Q: The target is a bacterial ester cyclase: MQDDVKARNSQLIRALYEDWLSHGRFEELQDSIADDYVGPNGEKGAAGFATTMNGLRSAFPDIRFQVEDLIAEPDKVAVRWRWQAIHAGEFRGLEASHRRVENTGIAIYHLRHGKIVRSWLETDRLGALQQIGALPAGVGASPPRSN

The starting antibody, numbered sequentially along its heavy (HC) and light (LC) chains, is: VH: QVQLVQSGAEVKKPGASVKVSCKASGYNFTDYAISWVRQAPGQGLEWMGVIWTSGGTKYAQKLQGRVTMTTDTSTSTAYMELRSLRSDDTAVYYCARQLLIEMDVWGQGTTVTVSS VL: DIQMTQSPSSLSASVGDRVTITCRASEDIVLLLSWYQQKPGKAPKLLIYAAIYLQTGVPSRFSGSGSGTDFTLTISSLQPEDFATYYCQQLGGLITFGQGTKLEIK

Co-folded model of the target and the binder:
Amino acid sequence: MQDDVKARNSQLIRALYEDWLSHGRFEELQDSIADDYVGPNGEKGAAGFATTMNGLRSAFPDIRFQVEDLIAEPDKVAVRWRWQAIHAGEFRGLEASHRRVENTGIAIYHLRHGKIVRSWLETDRLGALQQIGALPAGVGASPPRSN
Amino acid sequence: QVQLVQSGAEVKKPGASVKVSCKASGYNFTDYAISWVRQAPGQGLEWMGVIWTSGGTKYAQKLQGRVTMTTDTSTSTAYMELRSLRSDDTAVYYCARQLLIEMDVWGQGTTVTVSS
Amino acid sequence: DIQMTQSPSSLSASVGDRVTITCRASEDIVLLLSWYQQKPGKAPKLLIYAAIYLQTGVPSRFSGSGSGTDFTLTISSLQPEDFATYYCQQLGGLITFGQGTKLEIK
């Protein structure tokens, strides 16, 4: 029973990235996102999740995600992913650069009854901005936050 | 030297339109976007919008529908037109050359006065 | 729109003082922030871009720090020519400016 739940959760999160987000198939998203879902920045419900992803796809229409690693439990999934795209639309107020961008990230999803109820995201935002030319190459790590 | 030279001061009545020009020299005009920024007397800087190298535009939400930004690449000149002027549009209007993240060269400013 | 809250609105300081001016963004803008100086009757002048990089020709007493939502402009030893109004500007969405900080020399 718990092994079946882990397998379904894994399958759901893999399909989310490699099928739904990569190909813009958000219709199925409503059935997989809980009405009380809260995203990393306070996004709500399937509509909130879809709005964020549509923004990303508007800047990167050819975006393709690959799941690199996935750890599932009955109530949560951690996923490590990457994607590639051409910067062909507006991104964070910046004009399309037409440069190739690669990015990586880790997300954690909490699930209840086969639906996503909460998520956290960490991604290489600095690297993406450097690749599109918005920040100088070789900036390195972000400046220290302490002091 | 890189320069942005703007058209001269304008006095307008409410309801009129104004079109400010910004002529660029000393660089390849199509390599940079042009932003427009205004400053009411005694007030801070207010971004109005940008015209990108593609010719695409993005405007501040409060000005959407009243502002149009264009370029003429044959003369290296950017234009900003603000319509349906009100007294609170009285300001100095600046153009600025914009690389992706910074406005590194600014025009001298154009004073627009809107008075009844 | 991303809101920029700049503080203080004004301050008075003496020549030689260390001065700090802060900006807070309403959401994470990574390093997409610039600082400008404006003297009366003049166009703004770029000081710092990408939060931390000094523009060519700007004296080294100016520095920028911060990332994400909290950013600081520092003048390490205030000079008489530094009295001006200072603005931050973000680029993590629509462009917005902070409301400005007027720096007066005592």

A: Every structure and outcome here is a computed prediction, with no affinity measured.

Q: The first round is HC L100→I. The leucine rests against target A134. What happens?

A: The substitution is predicted to be tolerated, with no real gain. Isoleucine keeps A134 and adds target G133, but rearranging the branch seems to matter little. The starting design remains the running best.

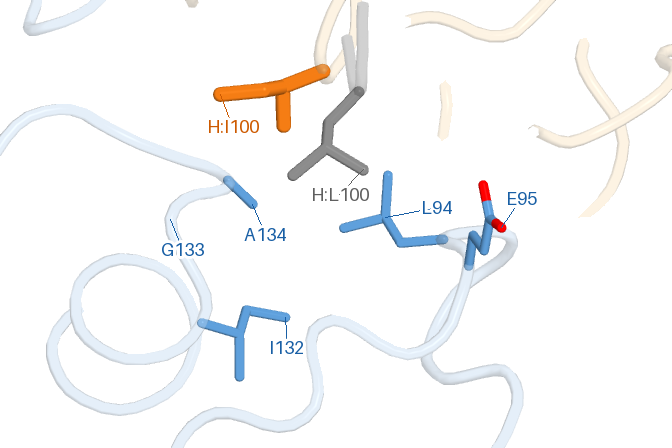
HC L100→I near target G133 and A134, with the old side chain gray, the new one orange and target residues blue. In every panel, a dashed line is a polar contact in that particular model; the text follows the consensus of the predictions, so the two can differ.

Q: And HC L100→M, replacing that same leucine against target A134?

A: This is expected to help, and it is carried forward. Methionine touches target L94 as well as G133 and A134. Its longer, flexible chain probably bridges the two target loops better than leucine or isoleucine can.

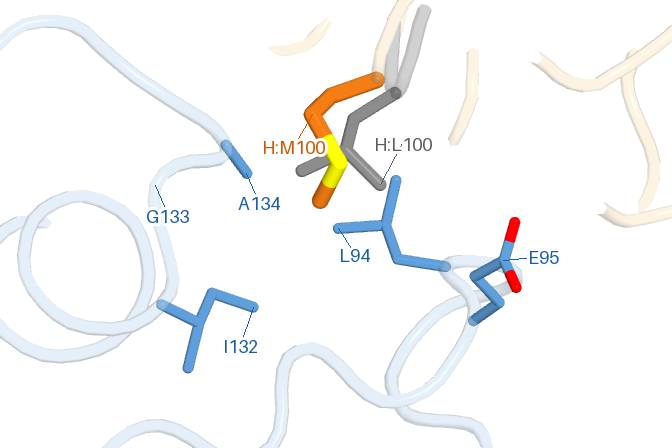
HC L100→M near target L94, G133 and A134.

Q: HC W52 lies against target E90 and E95. What about HC W52→F?

A: It is predicted to be damaging and is dropped. Phenylalanine keeps E95 but loses E90, suggesting that the smaller ring covers too little in this setting.

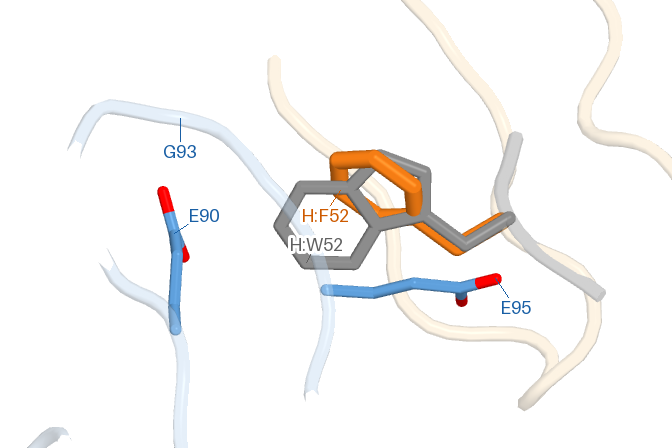
HC W52→F near target E90, G93 and E95.

Q: Next is HC S54→W, where the serine only grazes target E95.

A: Expect it to hurt badly. No reliable complex emerges, so there are no new contacts to read. The bulky ring may crowd the loop that holds E95. Serine stays.

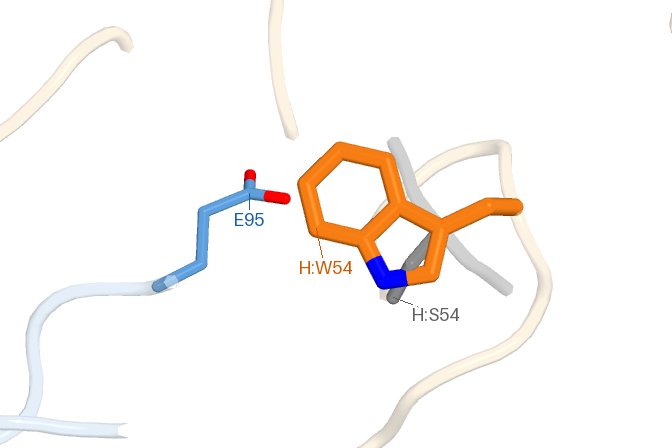
HC S54→W near target E95, overlaid on the earlier design's pose.

Q: What about HC W52→E + LC L31→W + LC Y53→L? HC W52 touches target E90 and E95, and LC L31 touches target L135. LC Y53 lies against target P136 and P143 and hydrogen-bonds to the G138 backbone.

A: The set is predicted to be severely damaging and is discarded. The binder has no dependable placement. A glutamate beside two target glutamates could be repelled, but the blame cannot be divided among the three substitutions.

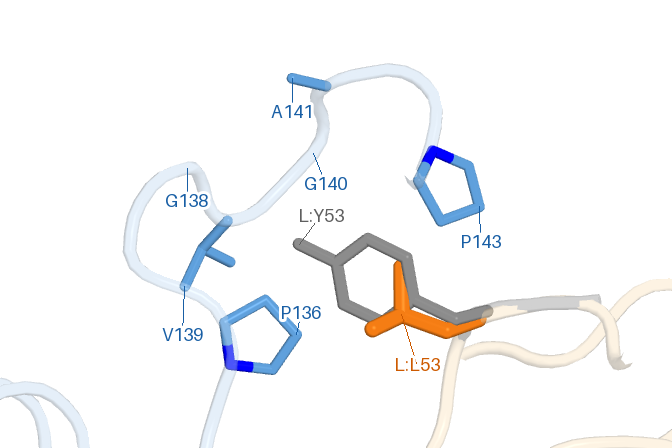
LC Y53→L near target P136, G138 and P143, overlaid on the earlier design's pose.

Q: Now LC G92→D + LC L94→N. The glycine brushes target R92, and the leucine has no lasting contact.

A: The pair is predicted to be advantageous and joins the running best. LC D92 forms salt bridges with target R92 and R125, while LC N94 makes no stable contact. LC D28 trades its salt bridge with R125 for a backbone hydrogen bond. An acid between two arginines is the likely benefit, though this round does not isolate it.

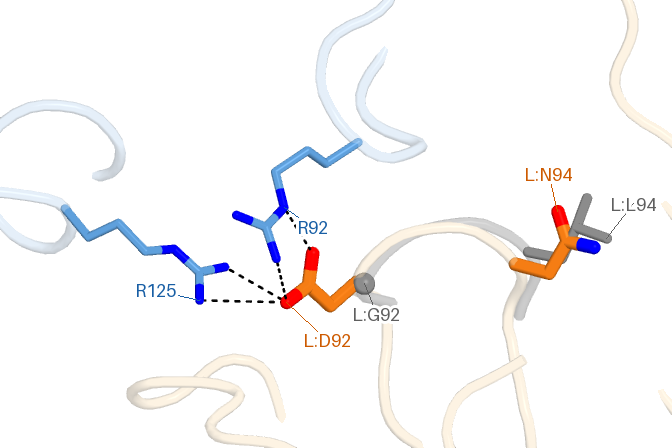
LC G92→D + LC L94→N near target R92 and R125.

Q: LC I95 has no steady contact with the target. How does LC I95→V fare?

A: It is predicted to be tolerated but is not kept. Valine also stays clear, so trimming a carbon probably matters little, although HC K58 loses a contact with target G93.

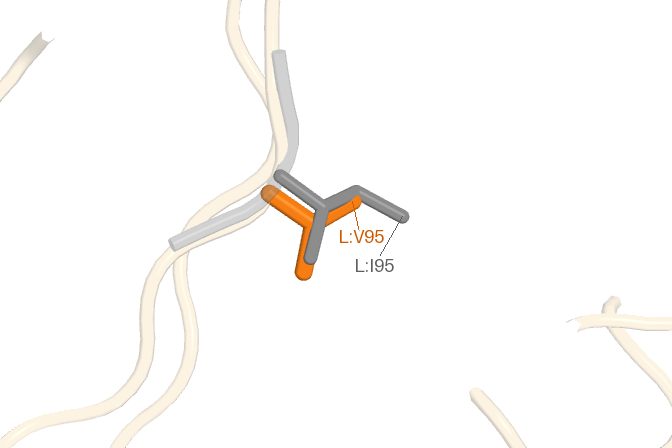
LC I95→V, with no target residue close enough to draw.

Q: What of LC L31→I, where the leucine sits against target L135?

A: That is expected to hurt, so leucine stays. Isoleucine touches target L126, L135 and V139, but the binder shifts. HC M100 loses target L94, and backbone hydrogen bonds from HC S54 to target E95 and LC D28 to target R125 disappear. Branching nearer the backbone may improve local packing at the expense of the overall fit.

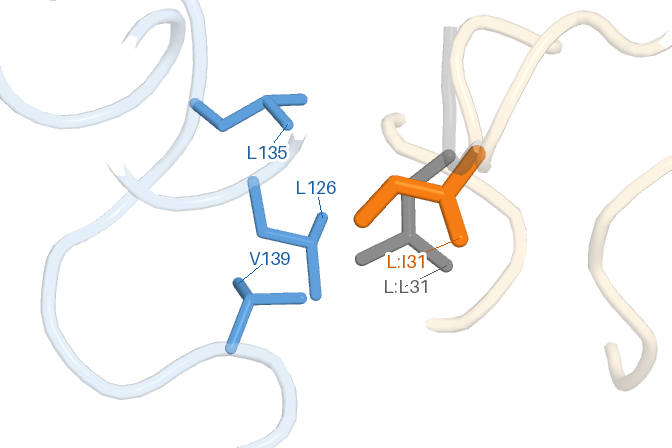
LC L31→I near target L126, L135 and V139.

Q: HC E102→K reverses a charge that has no regular partner on the target. What follows?

A: Little change is predicted, and the running best stands. Lysine finds no partner either, which may explain the indifference, though a couple of contacts elsewhere lapse.

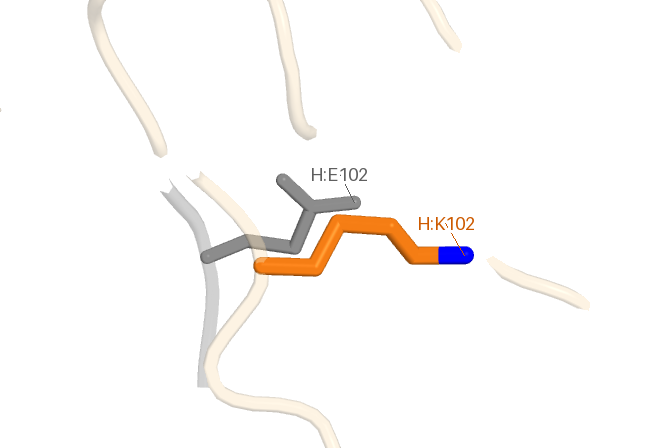
HC E102→K, with no target residue near enough to show.

Q: Consider HC M100→L + LC Y53→F + LC D92→G. The methionine touches target L94 and A134, the tyrosine touches target P136, and the aspartate pairs with target R92 and R125.

A: Together they are expected to hurt greatly and are rejected. HC L100 lets go of target L94, and LC G92 loses both salt bridges. LC F53 keeps P136 and adds target V139. Undoing two earlier substitutions probably explains the drop, leaving the phenylalanine's own effect unknown.

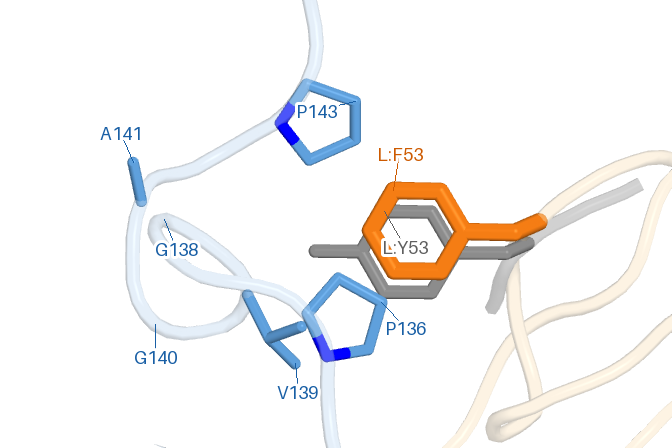
LC Y53→F near target P136, V139 and P143.

Q: LC G93 shares a backbone-to-backbone hydrogen bond with target R92. What does LC G93→D do?

A: It is predicted to be tolerated, without displacing the running best. The hydrogen bond, which needs no side chain, survives. The new acid lies near the like-charged target E90, a poor setting for any gain.

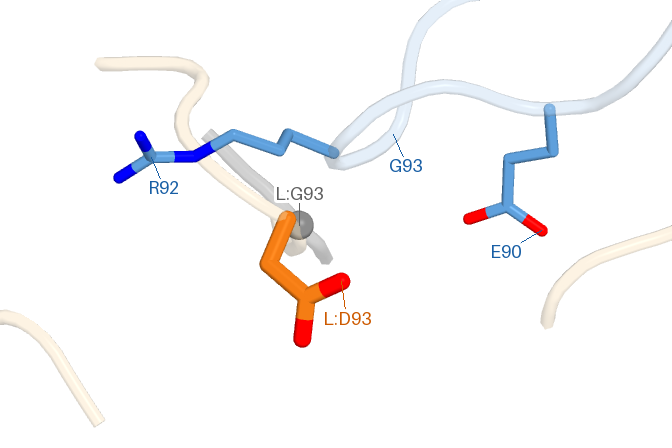
LC G93→D near target E90, R92 and G93.

Q: Then comes HC W52→F + HC E102→K + LC L91→S. The tryptophan touches target E90 and E95, the glutamate has no steady contact, and the leucine touches target G93 and L94.

A: This combination is expected to help, and all three are carried forward. HC F52 now reaches both glutamates, HC K102 stays unengaged, LC S91 skims target R92, and HC M100 gains target S97. Earlier, the phenylalanine alone was unfavorable and the lysine neutral. The small serine may let the loops settle differently, but it is never tested alone.

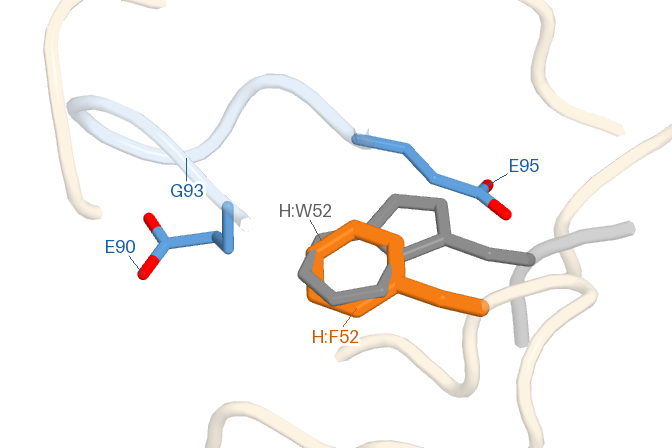
HC W52→F near target E90, G93 and E95.

Q: How about HC F52→H + HC I101→L? The phenylalanine lies against target E90 and E95, while the isoleucine lightly touches target L94, A134 and L135.

A: The pair is predicted to be highly damaging and is not adopted. Histidine hydrogen-bonds to both glutamates but no longer packs against E90. HC L101 loses the touch on target L94, and HC M100 loses target S97. The new bonds may not repay the lost packing, though either substitution could be responsible.

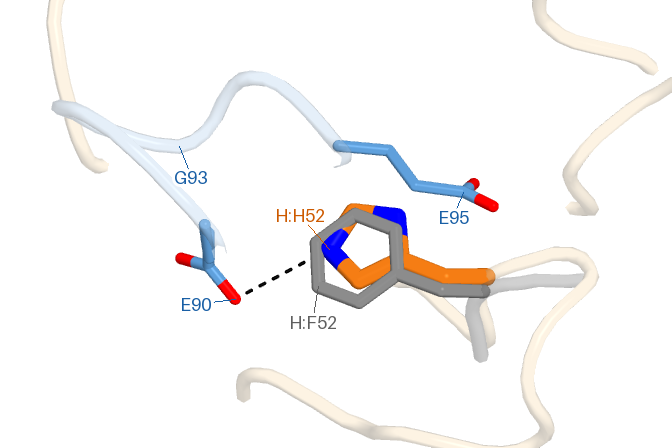
HC F52→H near target E90, G93 and E95.

Q: Next, LC L32→F + LC I52→M + LC D92→G. The leucine meets target L129 and L135, the isoleucine meets target A141, and the aspartate bridges target R92 and R125.

A: These are expected to hurt severely, and none is kept. No credible pose results. Removing the acid is one plausible cause and crowding by phenylalanine another, but their effects cannot be separated.

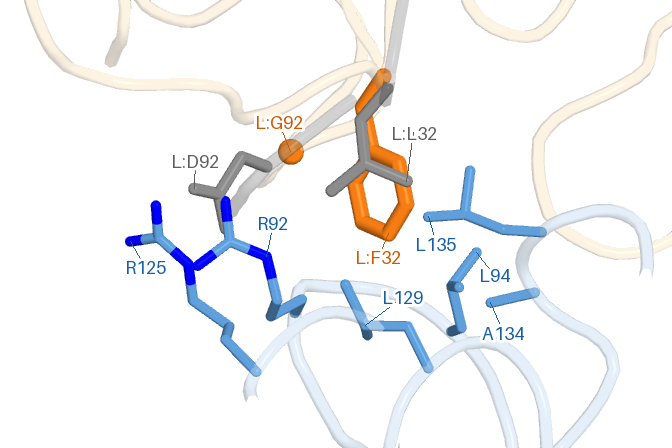
LC L32→F + LC D92→G near target R92, R125, L129 and L135.

Q: And LC T56→S, at a threonine with no consistent target contact?

A: The prediction is essentially unchanged, so threonine remains. Serine makes no steady contact either, and the position appears peripheral.

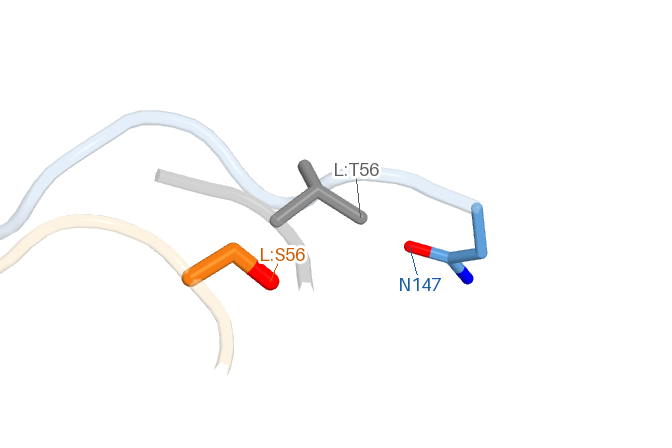
LC T56→S near target N147.

Q: What happens with LC D92→L, replacing the salt-bridge partner of target R92 and R125?

A: Heavy damage is predicted, and aspartate stays. Leucine rests against R92 but cannot pair with either charge. LC D28 regains its salt bridge to R125, apparently without compensating. This single substitution is the clearest evidence that the acid matters.

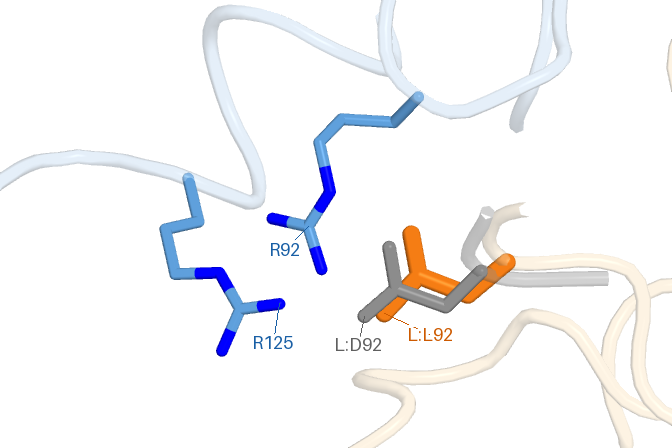
LC D92→L near target R92 and R125.

Q: What about HC F52→I, where the ring lies against target E90 and E95?

A: It is expected to hurt sharply and is set aside. No trustworthy complex is found. A branched side chain probably cannot replace a flat ring across those glutamates.

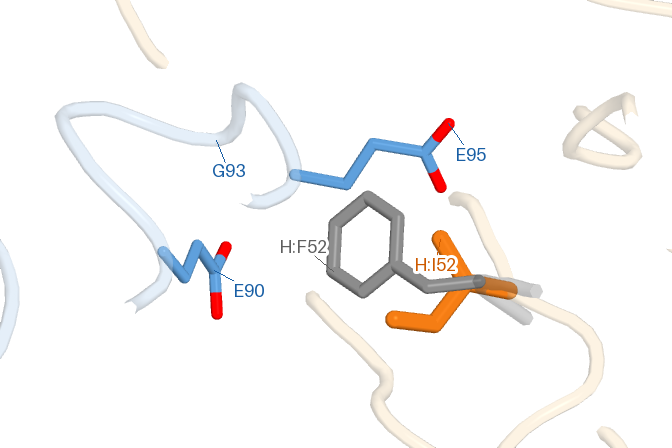
HC F52→I near target E90, G93 and E95.

Q: Which design is best overall?

A: It carries HC W52→F + HC L100→M + HC E102→K + LC L91→S + LC G92→D + LC L94→N. It is predicted to be far better than the start, with a confidently modelled interface.

Its sequence is: VH: QVQLVQSGAEVKKPGASVKVSCKASGYNFTDYAISWVRQAPGQGLEWMGVIFTSGGTKYAQKLQGRVTMTTDTSTSTAYMELRSLRSDDTAVYYCARQLMIKMDVWGQGTTVTVSS VL: DIQMTQSPSSLSASVGDRVTITCRASEDIVLLLSWYQQKPGKAPKLLIYAAIYLQTGVPSRFSGSGSGTDFTLTISSLQPEDFATYYCQQSDGNITFGQGTKLEIK

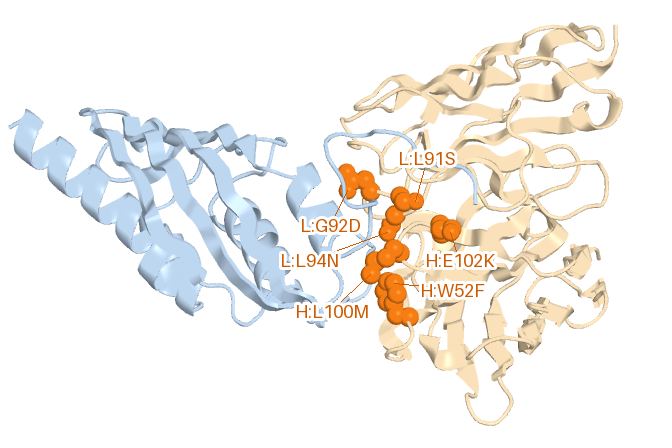
The final complex, with the target pale blue, the binder pale orange and side chains that differ from the start as orange spheres.

Q: What does this target want from a binder?

A: The predictions favor an acid at LC 92, between target R92 and R125, supported by backbone hydrogen bonds from LC D28 and LC G93. They favor methionine at HC 100, spanning target L94 and A134. Against target E90 and E95 they favor tryptophan or phenylalanine at HC 52, depending on the surrounding substitutions, with HC T53 hydrogen-bonding to E95.

The remaining modelled contacts are largely hydrophobic. LC V30, L31 and L32 cover target L126, L129 and L135, while LC A50, I52 and Y53 meet target P136, A141 and P143.

The predictions argue against removing the acid at LC 92, putting tryptophan at HC 54, or using isoleucine at HC 52 or LC 31. Extra local contacts are no advantage if they come with a poorer fit across the rest of the interface.